Edits to a minibinder against ribosomal silencing factor RsfS

The binder covers a largely hydrophobic surface of RsfS, the ribosomal silencing factor of Cyanobacteriota. This surface takes in one face of a β-sheet, a loop carrying serine, tyrosine and leucine, and a helical stretch rich in aromatic residues. The 85-residue binder meets it with its second and third helices. All structures and binding outcomes here are computed, not measured in a laboratory.

Target sequence: MPDYTHSTPLAPSTVSTAVQTERSSPDQTRELALTIARAAEDRKGAEITILRVEEISYLADYFVIATGFSNVQVRAISRSIQDKVEEEWQRYPIRVEGLSEGNWVLQDYGEIIVHIFMPQEREFYNLEAFWGHAERIDFSPYPSMK

Starting binder: MNKKEQVEAKGQKLLDKVHDELGDPPAEKLFKTYLDILAGNIERLVAAKGENSSESKDLLRKILKELEEIAEMYIKLFKEKQAKQ

The predicted pose of the binder on its target:
């Protein structure tokens, strides 16, 4: 005799599922971070670093950090990222800070925060040390990461 | 005060502490930006789960702790820079 009503516990896991559904999947978020890193490389961004901070910070799931060697280059890297992300993902940053000065630019994509520093600012803020226990995602200059 | 306002008020008190410790800190924009991001994160969770949900209360506590840690990092970094100049 089939029993379609003998389900006693209906665990309310809707909260976790809803939160997960509102964000890109983990694979999509990682691919977006890689897209951002490649856009920084297209404008010769240096020391491009991807940190997975999903379980250690409530700011974002990933940080992407790059270096430009002049304020003009920092702004060019920032523009390259925005153009490529718009073209390939149809995404726009929630906020962008620091463009006018160009010694440090932040782009907030929600699940990803991008930092573009000049060298002195990168050394000074030392974000990699603060989040030094974060997983570092390998960024390859070769297109074999799929 | 709602939870977003609690995050903002805590952030302002921490920023005042940074000013008291360091004078005119050059990195105020970074802290203010992180503050706005965290305030937005709690605001979105409250909209989804309710102001008084256990999830919103738990996230608030974690965000306030992270703000304190970020402020302490700033003070440490800037004091080290001031001492080396």

Each variant is built on and compared with the template, meaning the best design so far.

1. F78M gives a binder predicted to be equivalent to the template. In helix 3, the binder's F78 rests against target F124. Methionine keeps that contact and also reaches target Y125, so either hydrophobic side chain seems to serve at this aromatic edge. The template keeps F78.

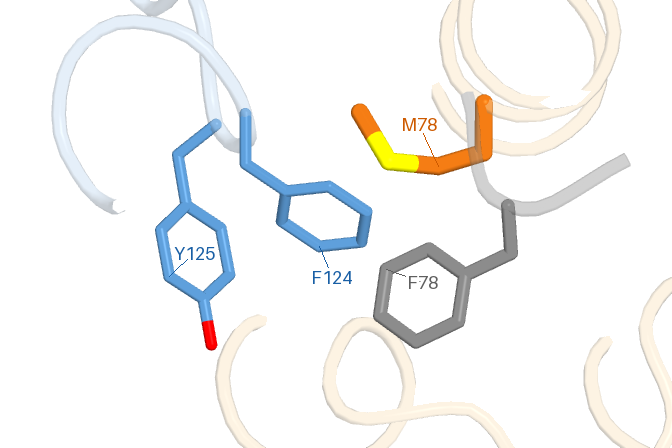
F78M beside target F124 and Y125, with the old side chain in gray, the new one in orange and target residues in blue. In every panel, a dashed line is a polar contact in that particular model; the discussion ignores those that don't recur across predictions.

2. T33G yields a binder expected to grip the target less firmly. The threonine, in helix 2, sits against L106 on the target's sheet, whereas glycine makes no lasting contact. Lost packing may be the cause, along with glycine's tendency to loosen a helix. T33 stays.

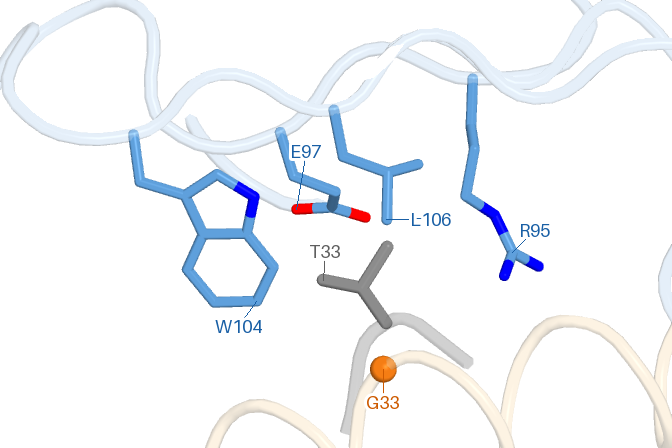
T33G with target R95, E97, W104 and L106.

3. A27M has no appreciable effect on predicted binding. Alanine at this helix 2 position only grazes target Y125, and methionine settles against it. Meanwhile, the binder's F78 loses its contact with target F124, so the two changes may cancel. The edit is not carried forward.

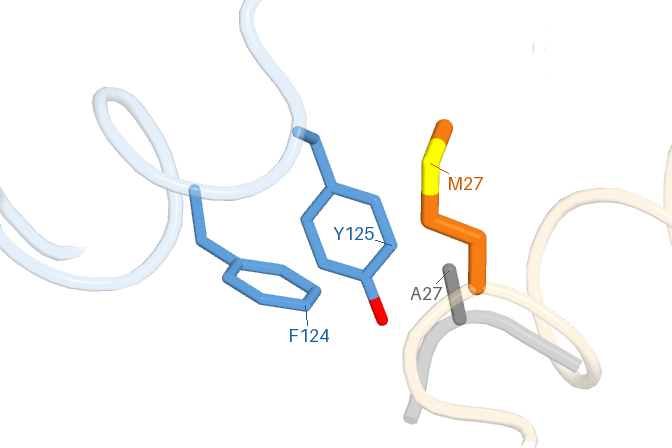
A27M near target F124 and Y125, with the old binder laid onto the new pose.

4. I37R with K49F is flagged for a predicted loss of affinity. In helix 2, I37 nestles among target L59, R95, D108 and I113. Arginine instead forms a salt bridge with D108 and hydrogen bonds to the target backbone at L59 and G110. Farther along the helix, K49 brushes target T14, while F49 lies against A18. Binder R44 and L45 also gain contacts near the target's N-terminus, and binder L30 leaves target Y125. The new polar bonds may not repay the lost hydrophobic fit, but the two edits cannot be separated. Neither is kept.

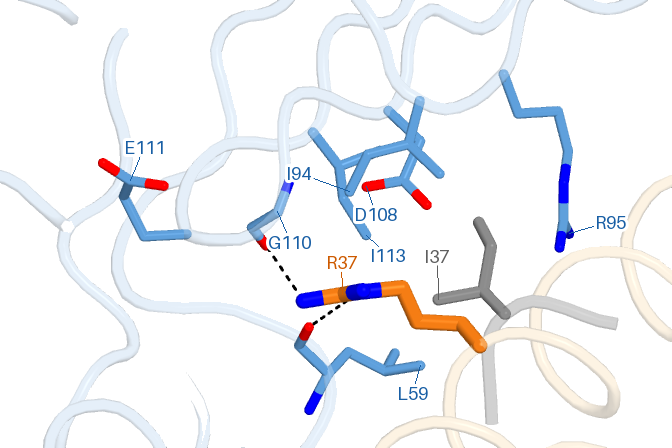
I37R among target L59, R95, D108, G110 and I113.

5. For E66V, the model expects binding to fall sharply. From helix 3, E66 hydrogen-bonds to target S57 and to the backbone of Y58. Valine still touches both residues, but its side chain can form neither bond. This suggests that the loop needs a polar partner here, and that packing alone is a poor substitute. E66 stays.

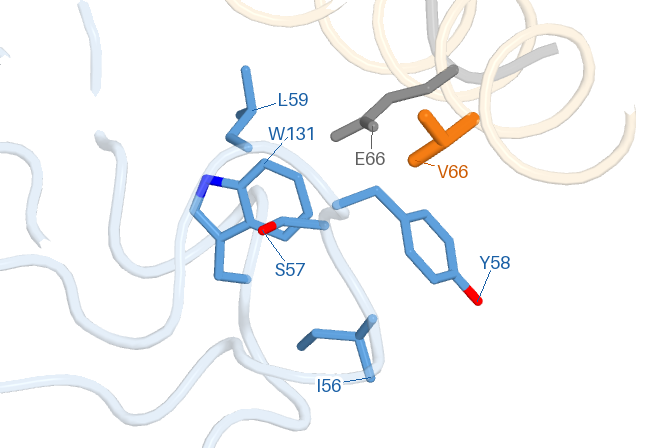
E66V beside target I56, S57, Y58 and L59.

6. The Y34P variant is dropped, as it is predicted to bind worse. In helix 2, Y34 contacts target L59, H115 and W131 and hydrogen-bonds to H115. Proline scarcely reaches L59, and the binder shifts on the target. Since proline lacks the backbone NH that a helix relies on, distortion of helix 2 is a plausible cause, apart from any effect of removing the ring.

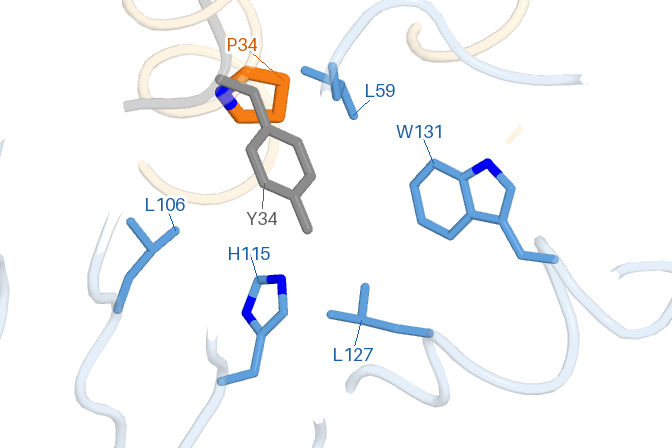
Y34P with target L59, H115 and W131.

7. For K62Y, the computed verdict is an equivalent binder. Lysine in helix 3 already lies against target Y58, and tyrosine does the same. The hydrocarbon part of lysine may supply all the packing that is useful here. The template is unchanged.

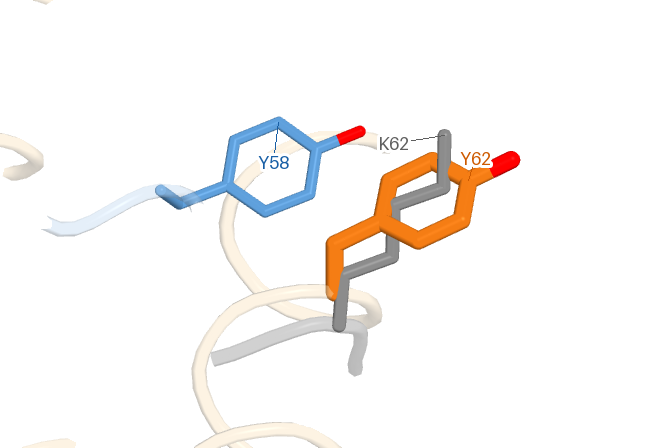
K62Y next to target Y58.

8. L77F yields a binder predicted to hold the target more firmly. Leucine at this helix 3 position has no consistent partner, while phenylalanine reaches target N126, A129 and F130. The larger ring probably fills space that leucine leaves open. Elsewhere, binder Y34 leaves target H115 and hydrogen-bonds to W131, binder D36 gains a salt bridge with target R95, and binder I37 loses touch with target D108. This variant becomes the template.

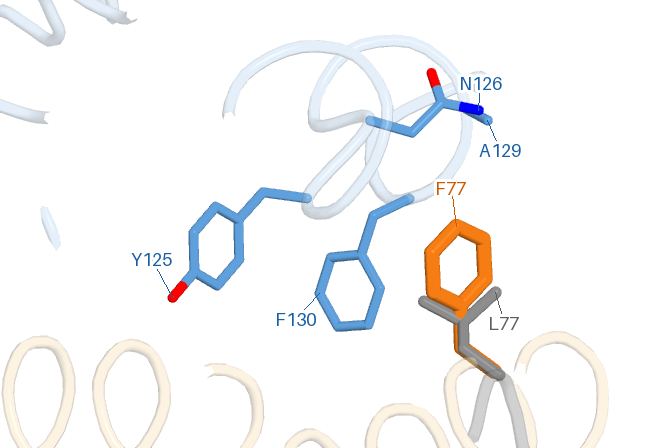
L77F with target Y125, N126, A129 and F130, the old binder laid onto the new pose.

9. The modelled effect of L38I on binding is strongly unfavorable. In helix 2, leucine touches both Y58 and L59 of the target loop, but isoleucine keeps only L59. Binder Y34 also moves from target W131 back to H115, binder A27 loses target F124, and binder I37 gains target L106. The two side chains are equal in size, so the fit against Y58 appears to depend on where the chain branches. L38 stays.

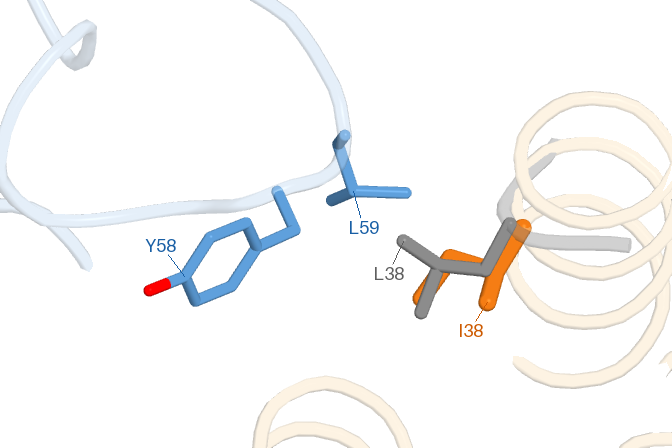
L38I beside target Y58 and L59.

10. K29S with E66Q is flagged for lower predicted affinity. In helix 2, K29 forms a salt bridge with target E101 and leans on W104, and serine trades both for a hydrogen bond to target Y125. Glutamine at 66 keeps the bond to the target's Y58 backbone, but exchanges the one to S57 for the I56 backbone. Binder D36 loses its salt bridge, and binder Y34 moves from target W131 to H115. Either edit could be responsible, and neither is kept.

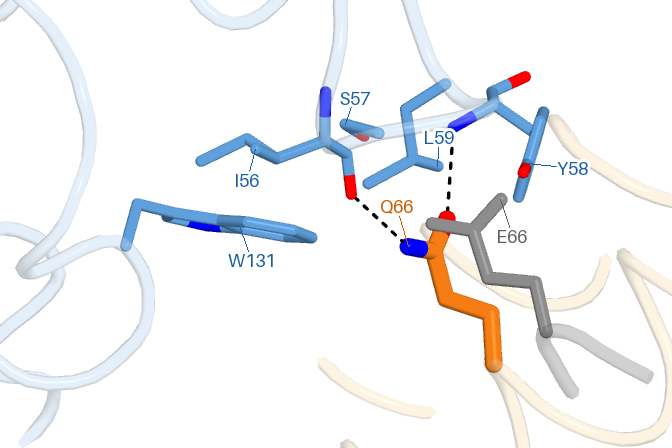
E66Q with target I56, S57, Y58 and L59.

11. For Y34D, the model expects binding to rise. Tyrosine contacts target L59 and W131 and hydrogen-bonds to the latter. Aspartate retains only the L59 contact, and binder A27 loses target F124, so the contacts do not explain the gain. The ring is evidently dispensable in this template, which supports helix distortion as the problem with proline. D34 joins F77 in the template.

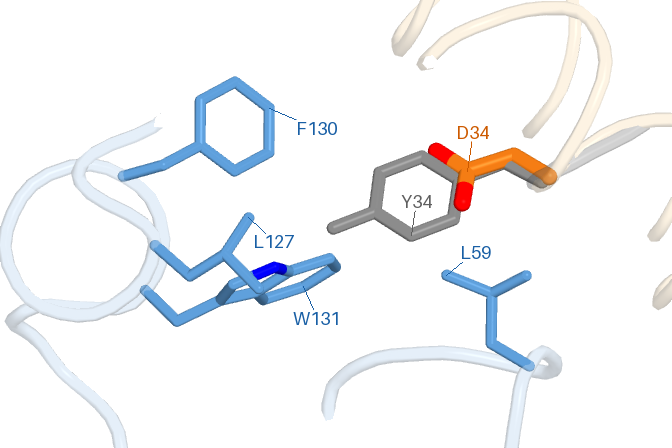
Y34D among target L59, L127, F130 and W131.

12. The S54P variant shows neither gain nor loss in predicted binding. Neither residue keeps a contact with the target, although binder F77 picks up target F130 again. Position 54 lies near the start of helix 3, where proline is generally easier to accommodate than in mid-helix. The template keeps serine.

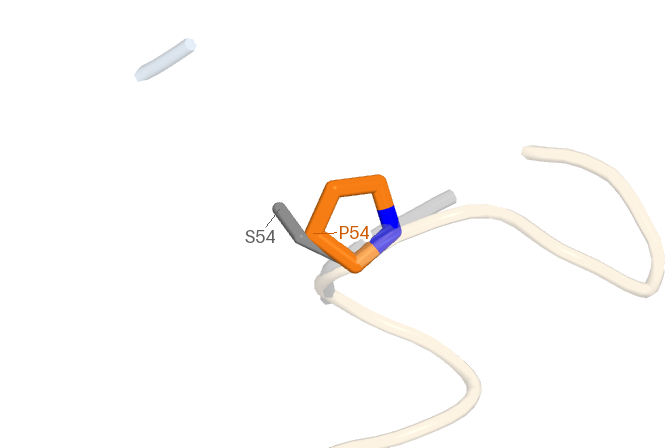
S54P, with no target residue close enough to be drawn.

13. For D36Q, the prediction is an equivalent binder. In the current template, D36 of helix 2 sits near the like-charged target E97. Glutamine removes that pairing but only skims target R95 and E97. Any repulsion is probably mild, and D36 stays.

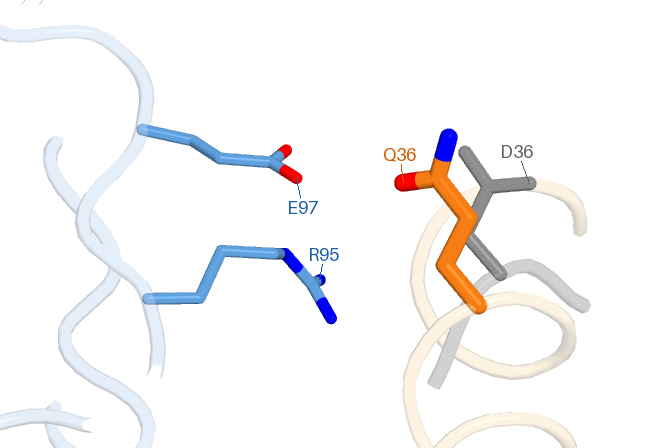
D36Q near target R95 and E97.

14. L30G with I70L yields a binder expected to grip the target more firmly. In helix 2, L30 contacts target W104, Y125 and L127, whereas glycine hardly meets the first two. In helix 3, I70 only grazes target L59, whereas leucine rests on W131. The binder shifts, bringing its F77 against target F130 and its F78 against target Y125. Helix 3 may now sit better on the aromatic patch, though neither edit can be credited alone. Both enter the template.

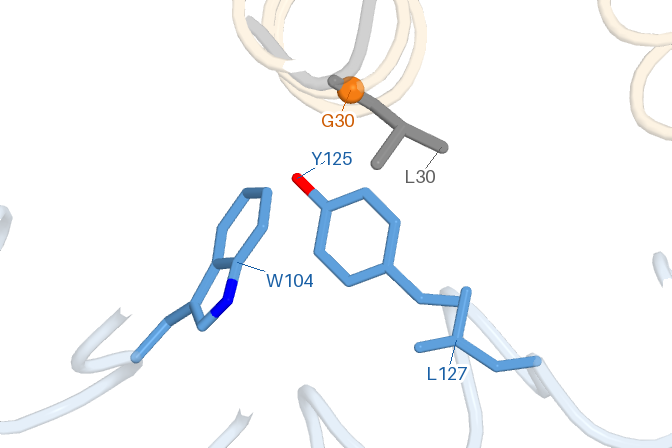
L30G with target W104, Y125 and L127.

15. The computed effect of G30V on binding is neutral. Valine restores the packing against target W104 and Y125 that glycine mostly lacks. With no benefit to show for it, contact from this position seems to matter little in the present pose. G30 stays.

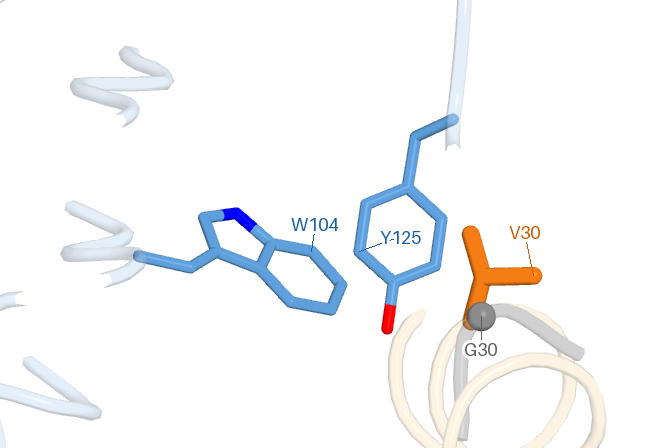
G30V beside target W104 and Y125.

16. L45A with E66T is flagged for a drop in modelled affinity. Position 45, in helix 2, has no stable target contact with either side chain. Threonine at 66 loses the hydrogen bonds to target S57 and the Y58 backbone, and only just reaches Y58. The binder shifts, and its own L59 comes away from target Y58. The lost bonds are the likelier cause, given E66V, but L45A may contribute. Neither edit is kept.

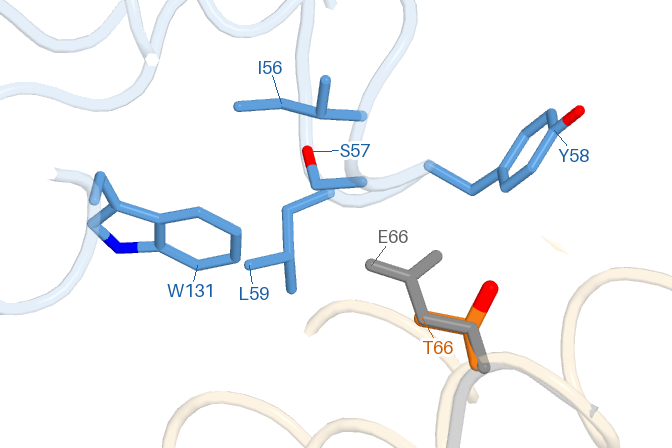
E66T near target I56, S57, Y58 and L59.

The best design overall is variant 14, which carries L30G, Y34D, I70L and L77F. It is predicted to bind far better than the starting binder, and its interface is modelled with confidence.

Final binder: MNKKEQVEAKGQKLLDKVHDELGDPPAEKGFKTDLDILAGNIERLVAAKGENSSESKDLLRKILKELEELAEMYIKFFKEKQAKQ

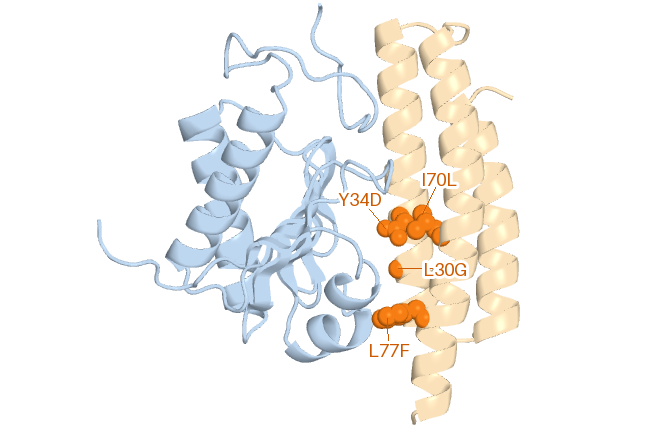
The final complex, with the target in pale blue, the binder in pale orange and the side chains that differ from the start as orange spheres.

The predictions favor, above all, a close match to the target loop from S57 to L59. Binder position 66 does best with glutamate, which hydrogen-bonds to S57 and the Y58 backbone, and position 38 with leucine, which covers both Y58 and L59. Around them, binder N41 bonds to the loop backbone, while I37 and T33 reach the target's sheet.

On the target's aromatic patch of F124, Y125, F130 and W131, the predictions favor large hydrophobic side chains from helix 3. Phenylalanine at binder position 77 has the clearest support, and position 78 accepts phenylalanine or methionine. Leucine at 70 is favored in combination with a smaller residue at 30, and aspartate is preferred to tyrosine at 34.

The edits to avoid in the binder are isoleucine at 38, loss of the hydrogen bonds at 66, glycine at 33 and proline at 34. Arginine at 37 is suspect, though it appears only alongside another edit. Bulkier side chains at 27 and 62 bring no predicted benefit.